Client: What is the starting design, and how does it sit on the target?

The target is a YabJ-like protein from Wallemia mellicola: MSIQAFSNKQYIPASAPLVQTIKYNGLVFISGCIPLTKQGKIIEGDISLHGKVALEWMKDALAQAGTTPSRVLKVTCFFGCNLEQVPQFNEVYGNFFNEYNHKPCRTGVKVAGLPSIDGVQALVEIECVAAVE

The starting binder is a nanobody: QVQLVESGGGLVQAGGSLRLSCAASGRTDSIFVMAWFRQAPGKEREFVAAVYDNGDTSYADSVKGRFTISRDNAKNTVFLQMNSLKPEDTAVYYCAAYVYERDGGTPWVTQYWGQGTQVTVSS

The two are predicted to dock like this:
């Protein structure tokens, strides 16, 4: 099976040293999603809004790969916020996957830092692995 | 293409209440979140509260139980009821609106900002 790589170039520019999506052998690997604007900035908002927008980007990348959130196997959440805010994120995250009647495996960790642009830091970054058949 | 105008700021004693309003005009049919932020002198702007098009709300921990966000969809107006005000609530309060702008299926979001309204809470 060949490795298929592709990106939404509006989100991951061609000059970036990474691709948004790898599809191989019935699996899809999605790069970390953060809540970017069209101008390449991070939206201002709380963890709920950052989670909602990042999950929409993940859904878009899954659709481009020919799959859906119902086929996600593993999610990794990197938190730039205090872990006391994770229950608030879990409401958004849970609502997102409940629309698909699905609960993927998950890891969540607080990290030392996430991308920050013009003084606005991403409060969460979300990557996943999904099935594509 | 969305314009936001805040009102209702002023001076109030600690323990008092204020109600802020934000009226949206222009292309308001694509707004999916309206929110309040605040900025105290010498500090970074911080999130206060949001209300989503489905009625869901979220609040900063510092204001939970004291502030209530609500909206009137017929007029595209959002309100912030601020009770039990403390001197640390003193700030310029900004309204924000979040608009979906899809481009070739890409799920872009644009933020629009109001000019702000001053809230001052005295001891």
């Amino acid at each position: 099976m060949s490795i298929q790589a592709f990106s939404n170039k509006q989100y991951i520019p061609a000059s970036a040293p990474l691709v948004q999506t790898i599809k191989y052998n019935g699996l899809v690997f999605i790069s970390g999603c953060i809540p970017l604007t069209k101008q390449g900035k991070i939206i201002e908002g709380d963890i709920s809004l950052h989670g909602k927008v990042a999950l929409e980007w993940m859904k878009d990348a899954l659709a481009q790969a020919g799959t859906t959130p119902s086929r996600v196997l593993k999610v990794t959440c990197f938190f730039g916020c205090n872990l006391e805010q994770v229950p608030q994120f879990n409401e958004v995250y849970g609502n997102f996957f409940n629309e698909y009647n699905h609960k993927p495996c998950r890891t969540g960790v607080k990290v030392a830092g996430l991308p920050s642009i013009d003084g606005v830091q991403a409060l969460v970054e979300i990557e996943c692995v999904a099935a594509v058949e | 293409q969305v314009q936001l105008v805040e009102s209702g700021g002023g001076l109030v004693q600690a323990g008092g209440s204020l109600r802020l309003s934000c009226a949206a005009s222009g292309r308001t049919d694509s707004i999916f979140v309206m929110a309040w932020f605040r900025q105290a002198p010498g500090k970074e702007r911080e999130f206060v509260a949001a209300v989503y098009d489905n009625g869901d709300t979220s609040y900063a921990d510092s204001v939970k139980g004291r502030f209530t966000i609500s909206r009137d969809n017929a007029k595209n107006t959002v309100f912030l009821q601020m009770n039990s005000l403390k001197p640390e609530d003193t700030a310029v309060y900004y309204c924000a609106a979040y608009v979906y702008e899809r481009d070739g299926g890409t799920p872009w979001v644009t933020q629009y900002w109001g000019q702000g309204t001053q809230v001052t809470v005295s001891s």

Consultant: All structures and binding changes here are computed predictions, not experimental observations. Residues are numbered sequentially along each chain, not by an antibody scheme.

The binder's CDR3 lies across a target helix bearing Val53, Glu56, Trp57 and Asp60, and reaches the loops around Gln10 and Lys38. CDR1 and CDR2 meet target Leu49 and Lys52. Framework residues Phe37, Arg45, Phe47 and Trp113 cover the target loop from Glu44 to Asp46.

Client: The first step is V109Y, in CDR3, where the valine packs against target Val53. What happens?

Consultant: Predicted affinity falls sharply. Tyr109 touches target Val53 and Glu56 and forms a backbone hydrogen bond with Lys38, but binder Arg102 loses its salt bridge and Thr106 loses contacts. The bulky ring probably displaces the surrounding loop.

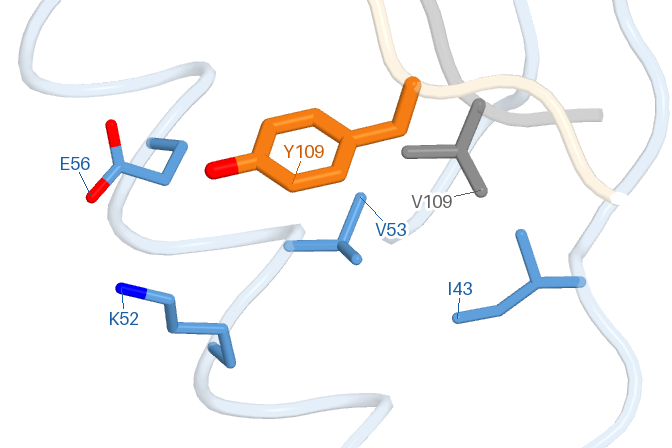
V109Y near target Ile43, Lys52, Val53 and Glu56, with the old side chain gray, the new one orange and target residues blue. Each close-up shows one of several predicted models, with close polar atoms joined by dashes; the description keeps to bonds found in a majority of the models.

Client: And F32L/P107A? Phe32 in CDR1 rests on target Leu49 and Lys52, and Pro107 in CDR3 on Glu56, Trp57 and Asp60.

Consultant: The pair is predicted to destabilize the complex greatly. Leu32 keeps only target Lys52, and Ala107 only Asp60. Both smaller side chains cover less of the helix, a plausible cause, though their effects cannot be separated.

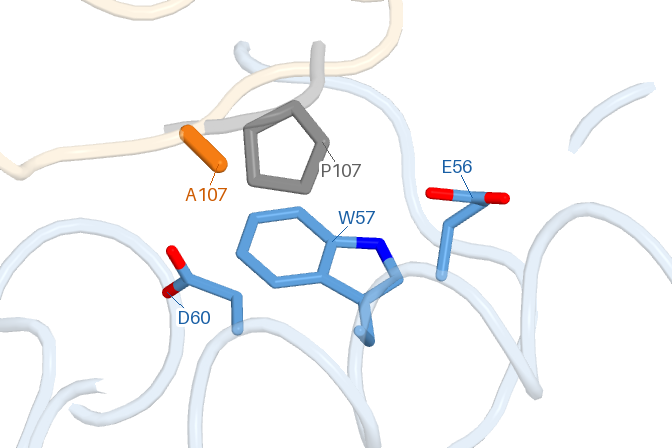
P107A beside target Glu56, Trp57 and Asp60.

Client: What about Y98L? This CDR3 tyrosine hydrogen-bonds to the backbone of target Glu44 and packs against Leu49.

Consultant: The modelled interface deteriorates. Leu98 contacts target Ile43 and Leu49 but has no hydroxyl to offer Glu44. Hydrophobic packing alone seems insufficient here.

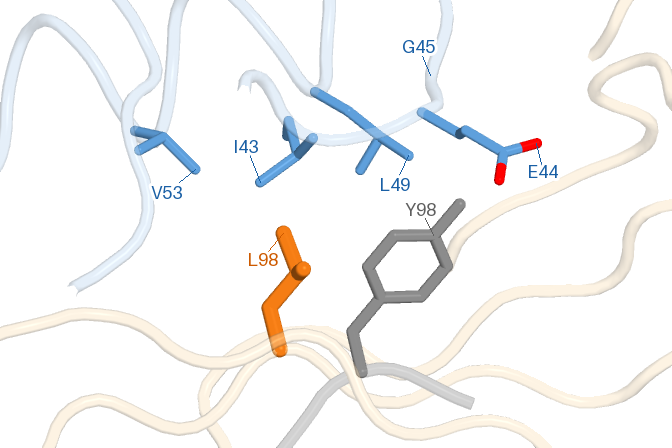
Y98L among target Ile43, Glu44, Gly45, Leu49 and Val53.

Client: S58I/Y98R changes that tyrosine along with CDR2's Ser58, which hydrogen-bonds to target Asp46.

Consultant: Predicted affinity falls steeply, and the binder has no reliable placement from which to read contacts. Isoleucine cannot make the serine's bond, and arginine brings charge to a partly hydrophobic patch. Either could be responsible.

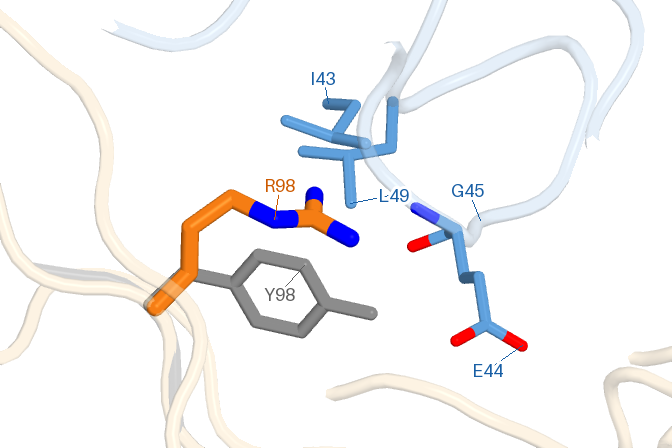
Y98R laid onto the earlier design's pose, near target Ile43, Glu44, Gly45 and Leu49.

Client: How does F32A/Y52K fare? Phe32 covers target Leu49 and Lys52, while CDR2's Tyr52 bonds to the Leu49 backbone and leans on Lys52.

Consultant: The modelled interface deteriorates badly. Ala32 has no lasting contact, and the new lysine merely grazes target Val92. Removing both rings probably strips away much of the packing here, and the added charge may be unwelcome near the target's Lys52.

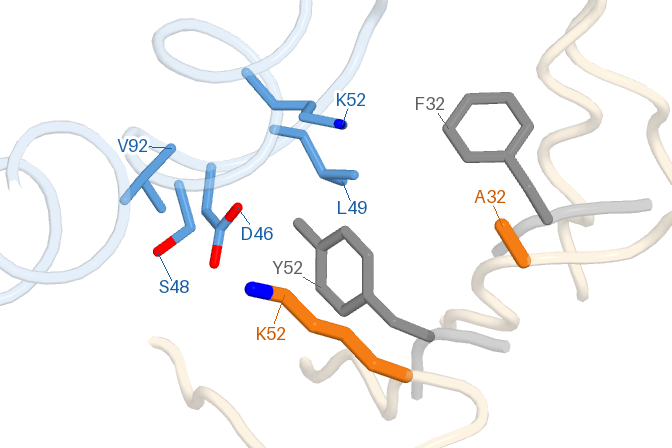
Y52K and F32A with target Asp46, Ser48, Leu49, Lys52 and Val92.

Client: Next is P107L, replacing the proline that lies on target Glu56, Trp57 and Asp60.

Consultant: Predicted affinity rises, making this the running best. Leu107 packs against target Asp60 and hydrogen-bonds to it through its own backbone, while binder Phe32, Val33 and Tyr52 gain packing. Proline has no backbone NH, so freeing that donor may help. Alanine has one too, but it is smaller and came with F32L.

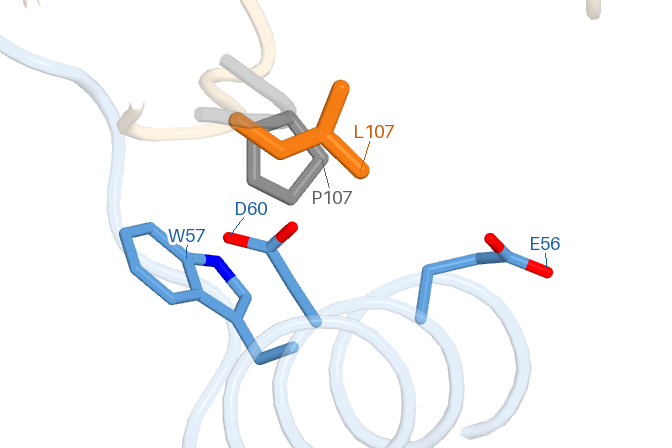
P107L beside target Glu56, Trp57 and Asp60.

Client: With Leu107 carried forward, what does S58T/L107H do? Ser58 bonds to target Asp46, and Leu107 engages Asp60.

Consultant: It is predicted to stabilize the complex, and both mutations join the running best. Thr58 keeps the bond to target Asp46 and also touches Gln88. His107 retains the backbone bond, packs against target Glu56 and Asp60, and hydrogen-bonds to both. A polar ring plausibly suits these acids, though the threonine may contribute.

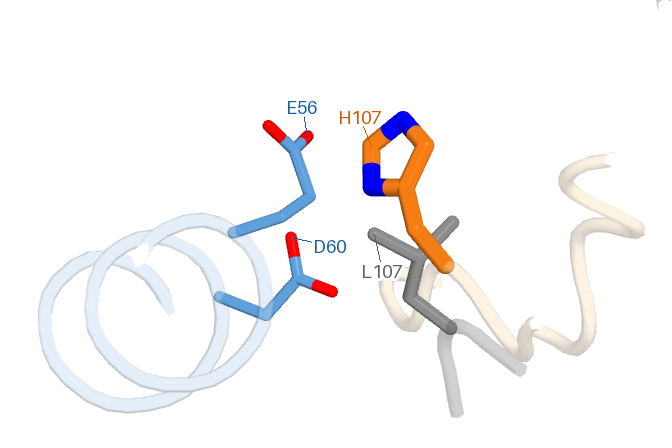
L107H with target Glu56 and Asp60.

Client: Then Y100F, at a CDR3 tyrosine now resting on target Glu56?

Consultant: Predicted affinity falls. Phe100 touches target Lys52 and Glu56, but binder His107 loses its hold on Glu56. The hydroxyl has no evident bond to the target, so it may help indirectly, by organizing the loop.

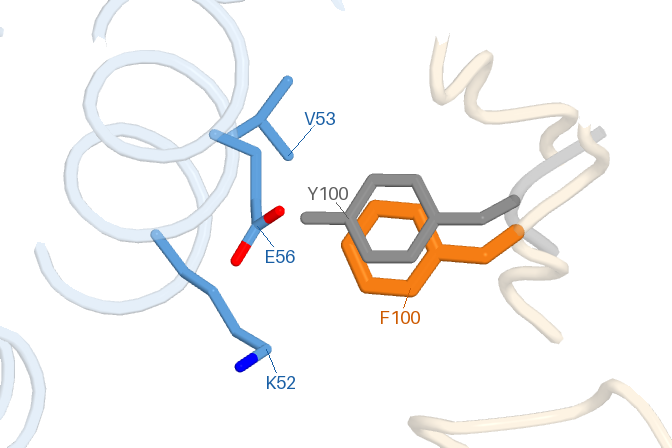
Y100F near target Lys52, Val53 and Glu56.

Client: What of Y98R alone? Tyr98 now packs against target Ile43 and Leu49 and still bonds to the Glu44 backbone.

Consultant: A large destabilization of the complex is predicted, again without a trustworthy binding pose. Arginine is thus damaging even without S58I. Together with the leucine result, this suggests the site wants both a nonpolar ring and a well-placed hydroxyl.

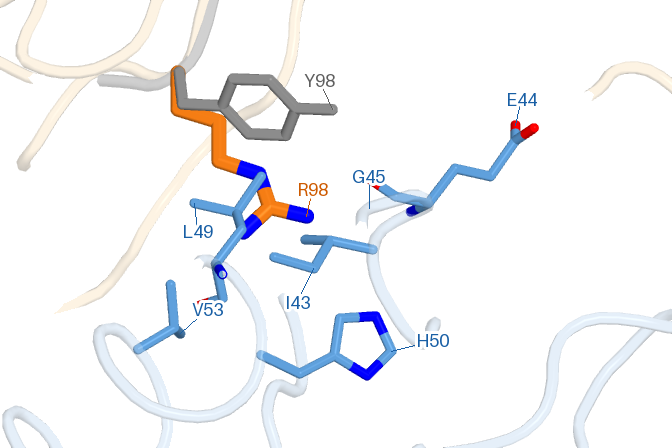
Y98R laid onto the earlier design's pose, near target Ile43, Glu44, Gly45, Leu49, His50 and Val53.

Client: And T106E? This CDR3 threonine currently hydrogen-bonds to target Asn8 and Gln64 and touches Trp57.

Consultant: The modelled interface deteriorates. Glu106 keeps only the bond to target Asn8, and neighbouring His107 loses its Glu56 contacts and its backbone bond to Asp60. Negative charge is probably a poor match so near those target acids.

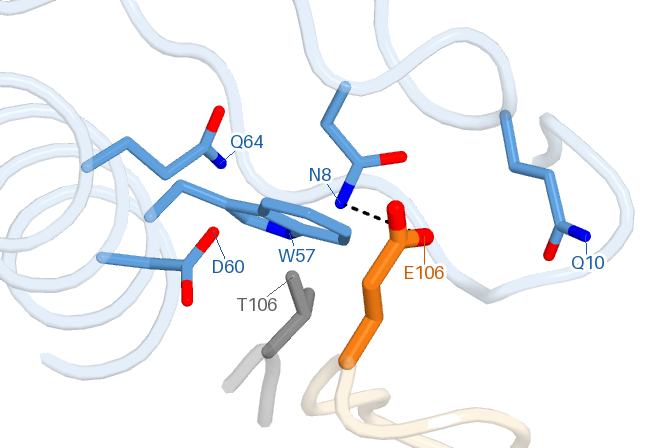
T106E among target Asn8, Gln10, Trp57, Asp60 and Gln64.

Client: Y100F/R102Y alters two CDR3 residues. Tyr100 rests on target Glu56, and Arg102 by now has no persistent partner.

Consultant: Predicted affinity falls here. Phe100 stays on target Glu56, Tyr102 finds no steady contact, and binder His107 again lets go of Glu56. The resemblance to Y100F alone points toward that mutation.

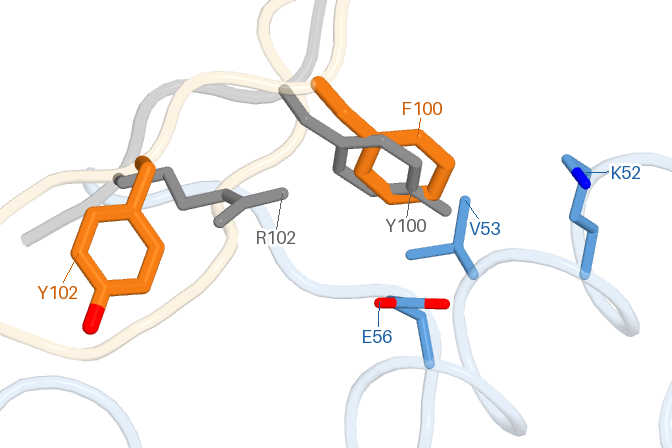
Y100F and R102Y with target Lys52, Val53 and Glu56.

Client: What about V33I/Y52F? Val33 in CDR1 touches target Leu49, while Tyr52 bonds to that leucine's backbone and packs against Lys52.

Consultant: The pair is predicted to destabilize the complex severely. Ile33 reaches target Leu49 and Lys52, and Phe52 meets Ser48, Leu49 and Val92. But the backbone bond goes, as does binder Asp103's salt bridge to target Lys38. Added packing apparently cannot replace these polar links.

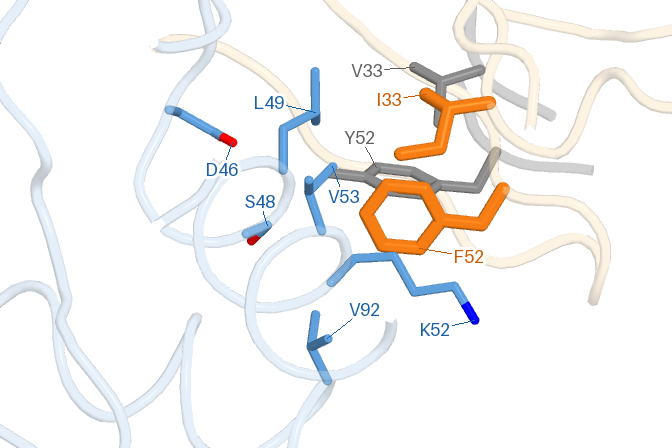
Y52F and V33I near target Asp46, Ser48, Leu49, Lys52, Val53 and Val92.

Client: Y52F/Y100F removes hydroxyls from the tyrosine bonded to target Leu49 and the one lying on Glu56. What follows?

Consultant: The modelled interface deteriorates. Both phenylalanines spread their packing, Phe52 onto target Ser48 and Val92, and Phe100 onto Trp57 and Asp60. Yet the Leu49 bond disappears, along with binder Thr58's bond to target Asp46. Y100F is unfavorable alone, so the share due to Y52F is uncertain.

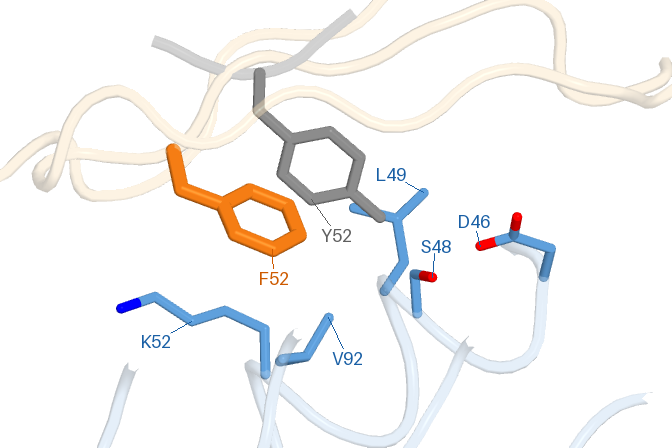
Y52F with target Asp46, Ser48, Leu49, Lys52 and Val92.

Client: And R102Y/T106Y? Arg102 lacks a steady contact, and Thr106 engages target Asn8, Trp57 and Gln64.

Consultant: Predicted affinity rises, and both mutations are carried into the running best. Tyr106 packs against target Asn8, Gln20, Trp57, Asp60, Ala61 and Gln64 and hydrogen-bonds to Gln20. Binder Glu101 also gains a salt bridge to target Lys38. Tyr102 has no stable partner, so the ring at 106 filling a broad site is the likelier explanation, though it is never tested alone.

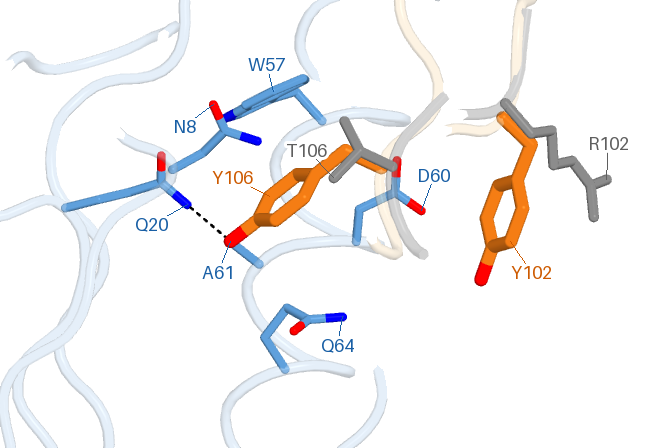
T106Y and R102Y with target Asn8, Gln20, Trp57, Asp60, Ala61 and Gln64.

Client: How about Y52F/H107L? Tyr52 bonds to the backbone of target Leu49, and His107 to Glu56 and Asp60.

Consultant: This is predicted to destabilize the complex. Phe52 packs against target Ser48, Leu49 and Lys52, and Leu107 against Glu56 and Asp60, but neither hydrogen-bonds. Binder Tyr106 also slips off target Gln20 and Trp57. The missing polar contacts probably matter, although the two mutations' effects are entangled.

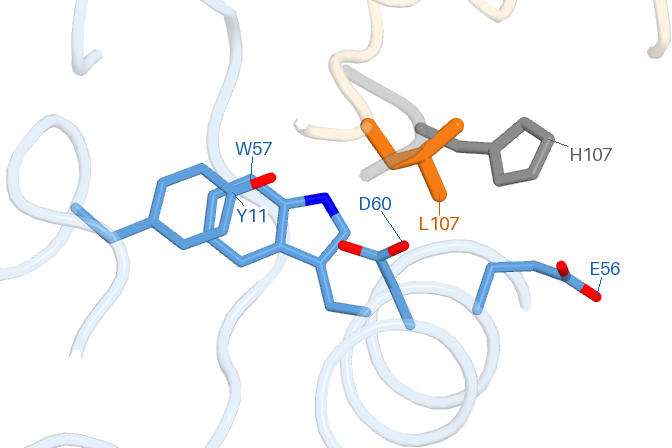
H107L near target Tyr11, Glu56, Trp57 and Asp60.

Client: Then Y106E/W108V? Tyr106 spans the site from target Gln20 to the helix, and CDR3's Trp108 contacts target Gln10, Tyr11, Thr37, Lys38 and Trp57.

Consultant: Predicted affinity falls. Glu106 bonds to target Asn8 and Gln64, but Val108 touches only Lys38, and binder Asp103 loses its salt bridge there. Giving up two large rings likely leaves too much surface uncovered.

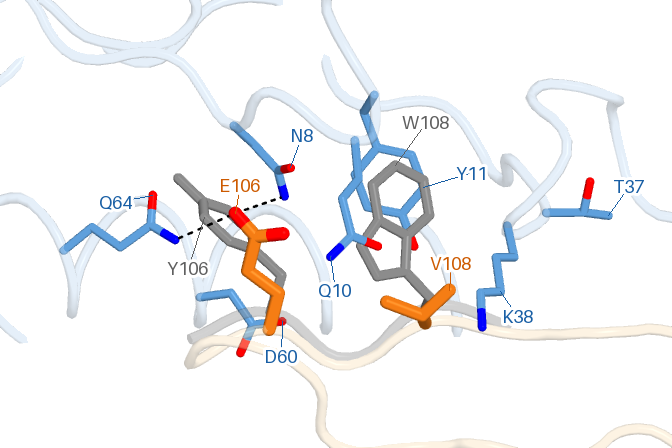
Y106E and W108V among target Asn8, Gln10, Tyr11, Thr37, Lys38, Asp60 and Gln64.

Client: What does F32G/Y106L do? Phe32 now lies on target Lys52 and Val53, and Tyr106 has its broad packing and its bond to Gln20.

Consultant: The modelled interface deteriorates. Gly32 makes no consistent contact. Leu106 keeps target Asn8, Trp57 and Asp60 but misses Gln20, Ala61 and Gln64. Reduced coverage at either position could account for it.

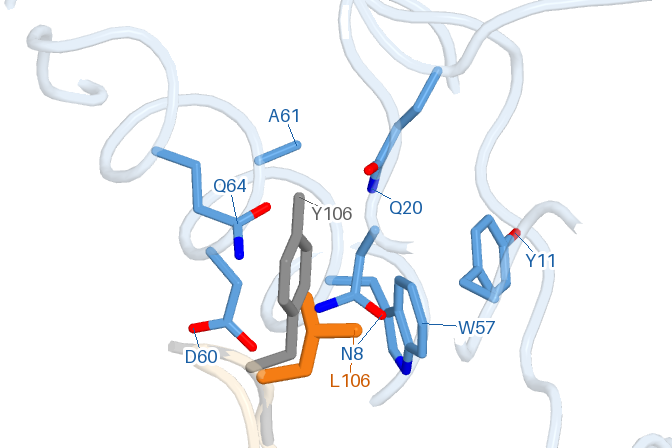
Y106L with target Asn8, Tyr11, Gln20, Trp57, Asp60, Ala61 and Gln64.

Client: And H107L/W108V? His107 holds target Glu56 and Asp60, while Trp108 bridges Trp57 and the loops around Gln10 and Lys38.

Consultant: Predicted affinity falls with this pair. Leu107 keeps its packing and backbone bond but makes no side-chain bonds, and Val108 reaches only target Gln10 and Lys38. Binder Tyr106 loses target Gln20 and Trp57, suggesting that these adjacent rings support one another.

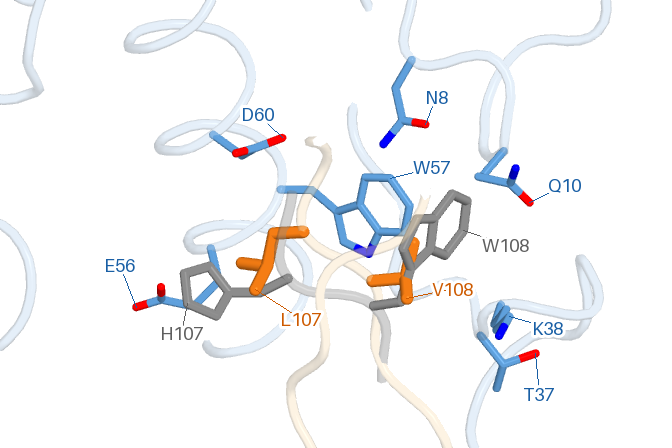
W108V and H107L near target Asn8, Gln10, Thr37, Lys38, Glu56, Trp57 and Asp60.

Client: Which design comes out best overall?

Consultant: The one carrying S58T/R102Y/T106Y/P107H. Its predicted affinity is far above that of the start, and its interface is modelled with confidence.

Its sequence is: QVQLVESGGGLVQAGGSLRLSCAASGRTDSIFVMAWFRQAPGKEREFVAAVYDNGDTTYADSVKGRFTISRDNAKNTVFLQMNSLKPEDTAVYYCAAYVYEYDGGYHWVTQYWGQGTQVTVSS

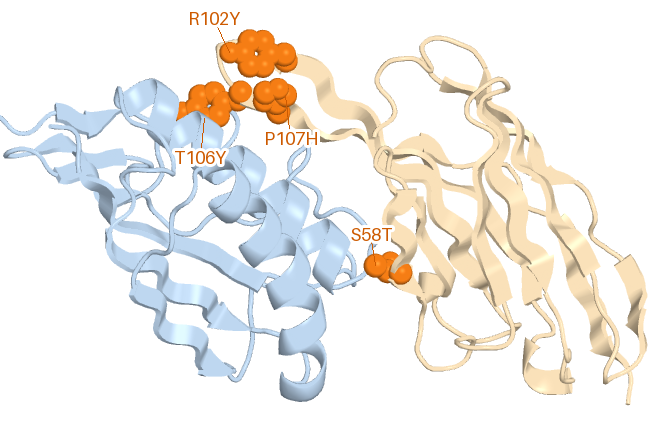
The whole final complex, with the target pale blue, the binder pale orange and side chains that differ from the start as orange spheres.

Client: So what does this target want from a binder?

Consultant: The predictions favor a run of rings in CDR3: tyrosine at 106 reaching target Gln20, histidine at 107 bonding to Glu56 and Asp60, and tryptophan at 108 between Trp57 and the loops. Beside them, position 109 seems best kept compact, and acids at 101 and 103 complement target Lys38.

They also favor keeping Tyr98 and Tyr52, which combine packing with bonds to the target backbone, along with Tyr100, the Phe32 ring and a small hydroxyl side chain at 58 for target Asp46. The framework contacts around target Glu44 persist, though no mutation tests them.

The predictions argue against arginine or leucine at 98, glutamate at 106, proline at 107, tyrosine at 109 and phenylalanine at 100. Shrinking the rings at 32 and 108 or removing the hydroxyl at 52 also looks unfavorable, although that evidence comes only from paired mutations.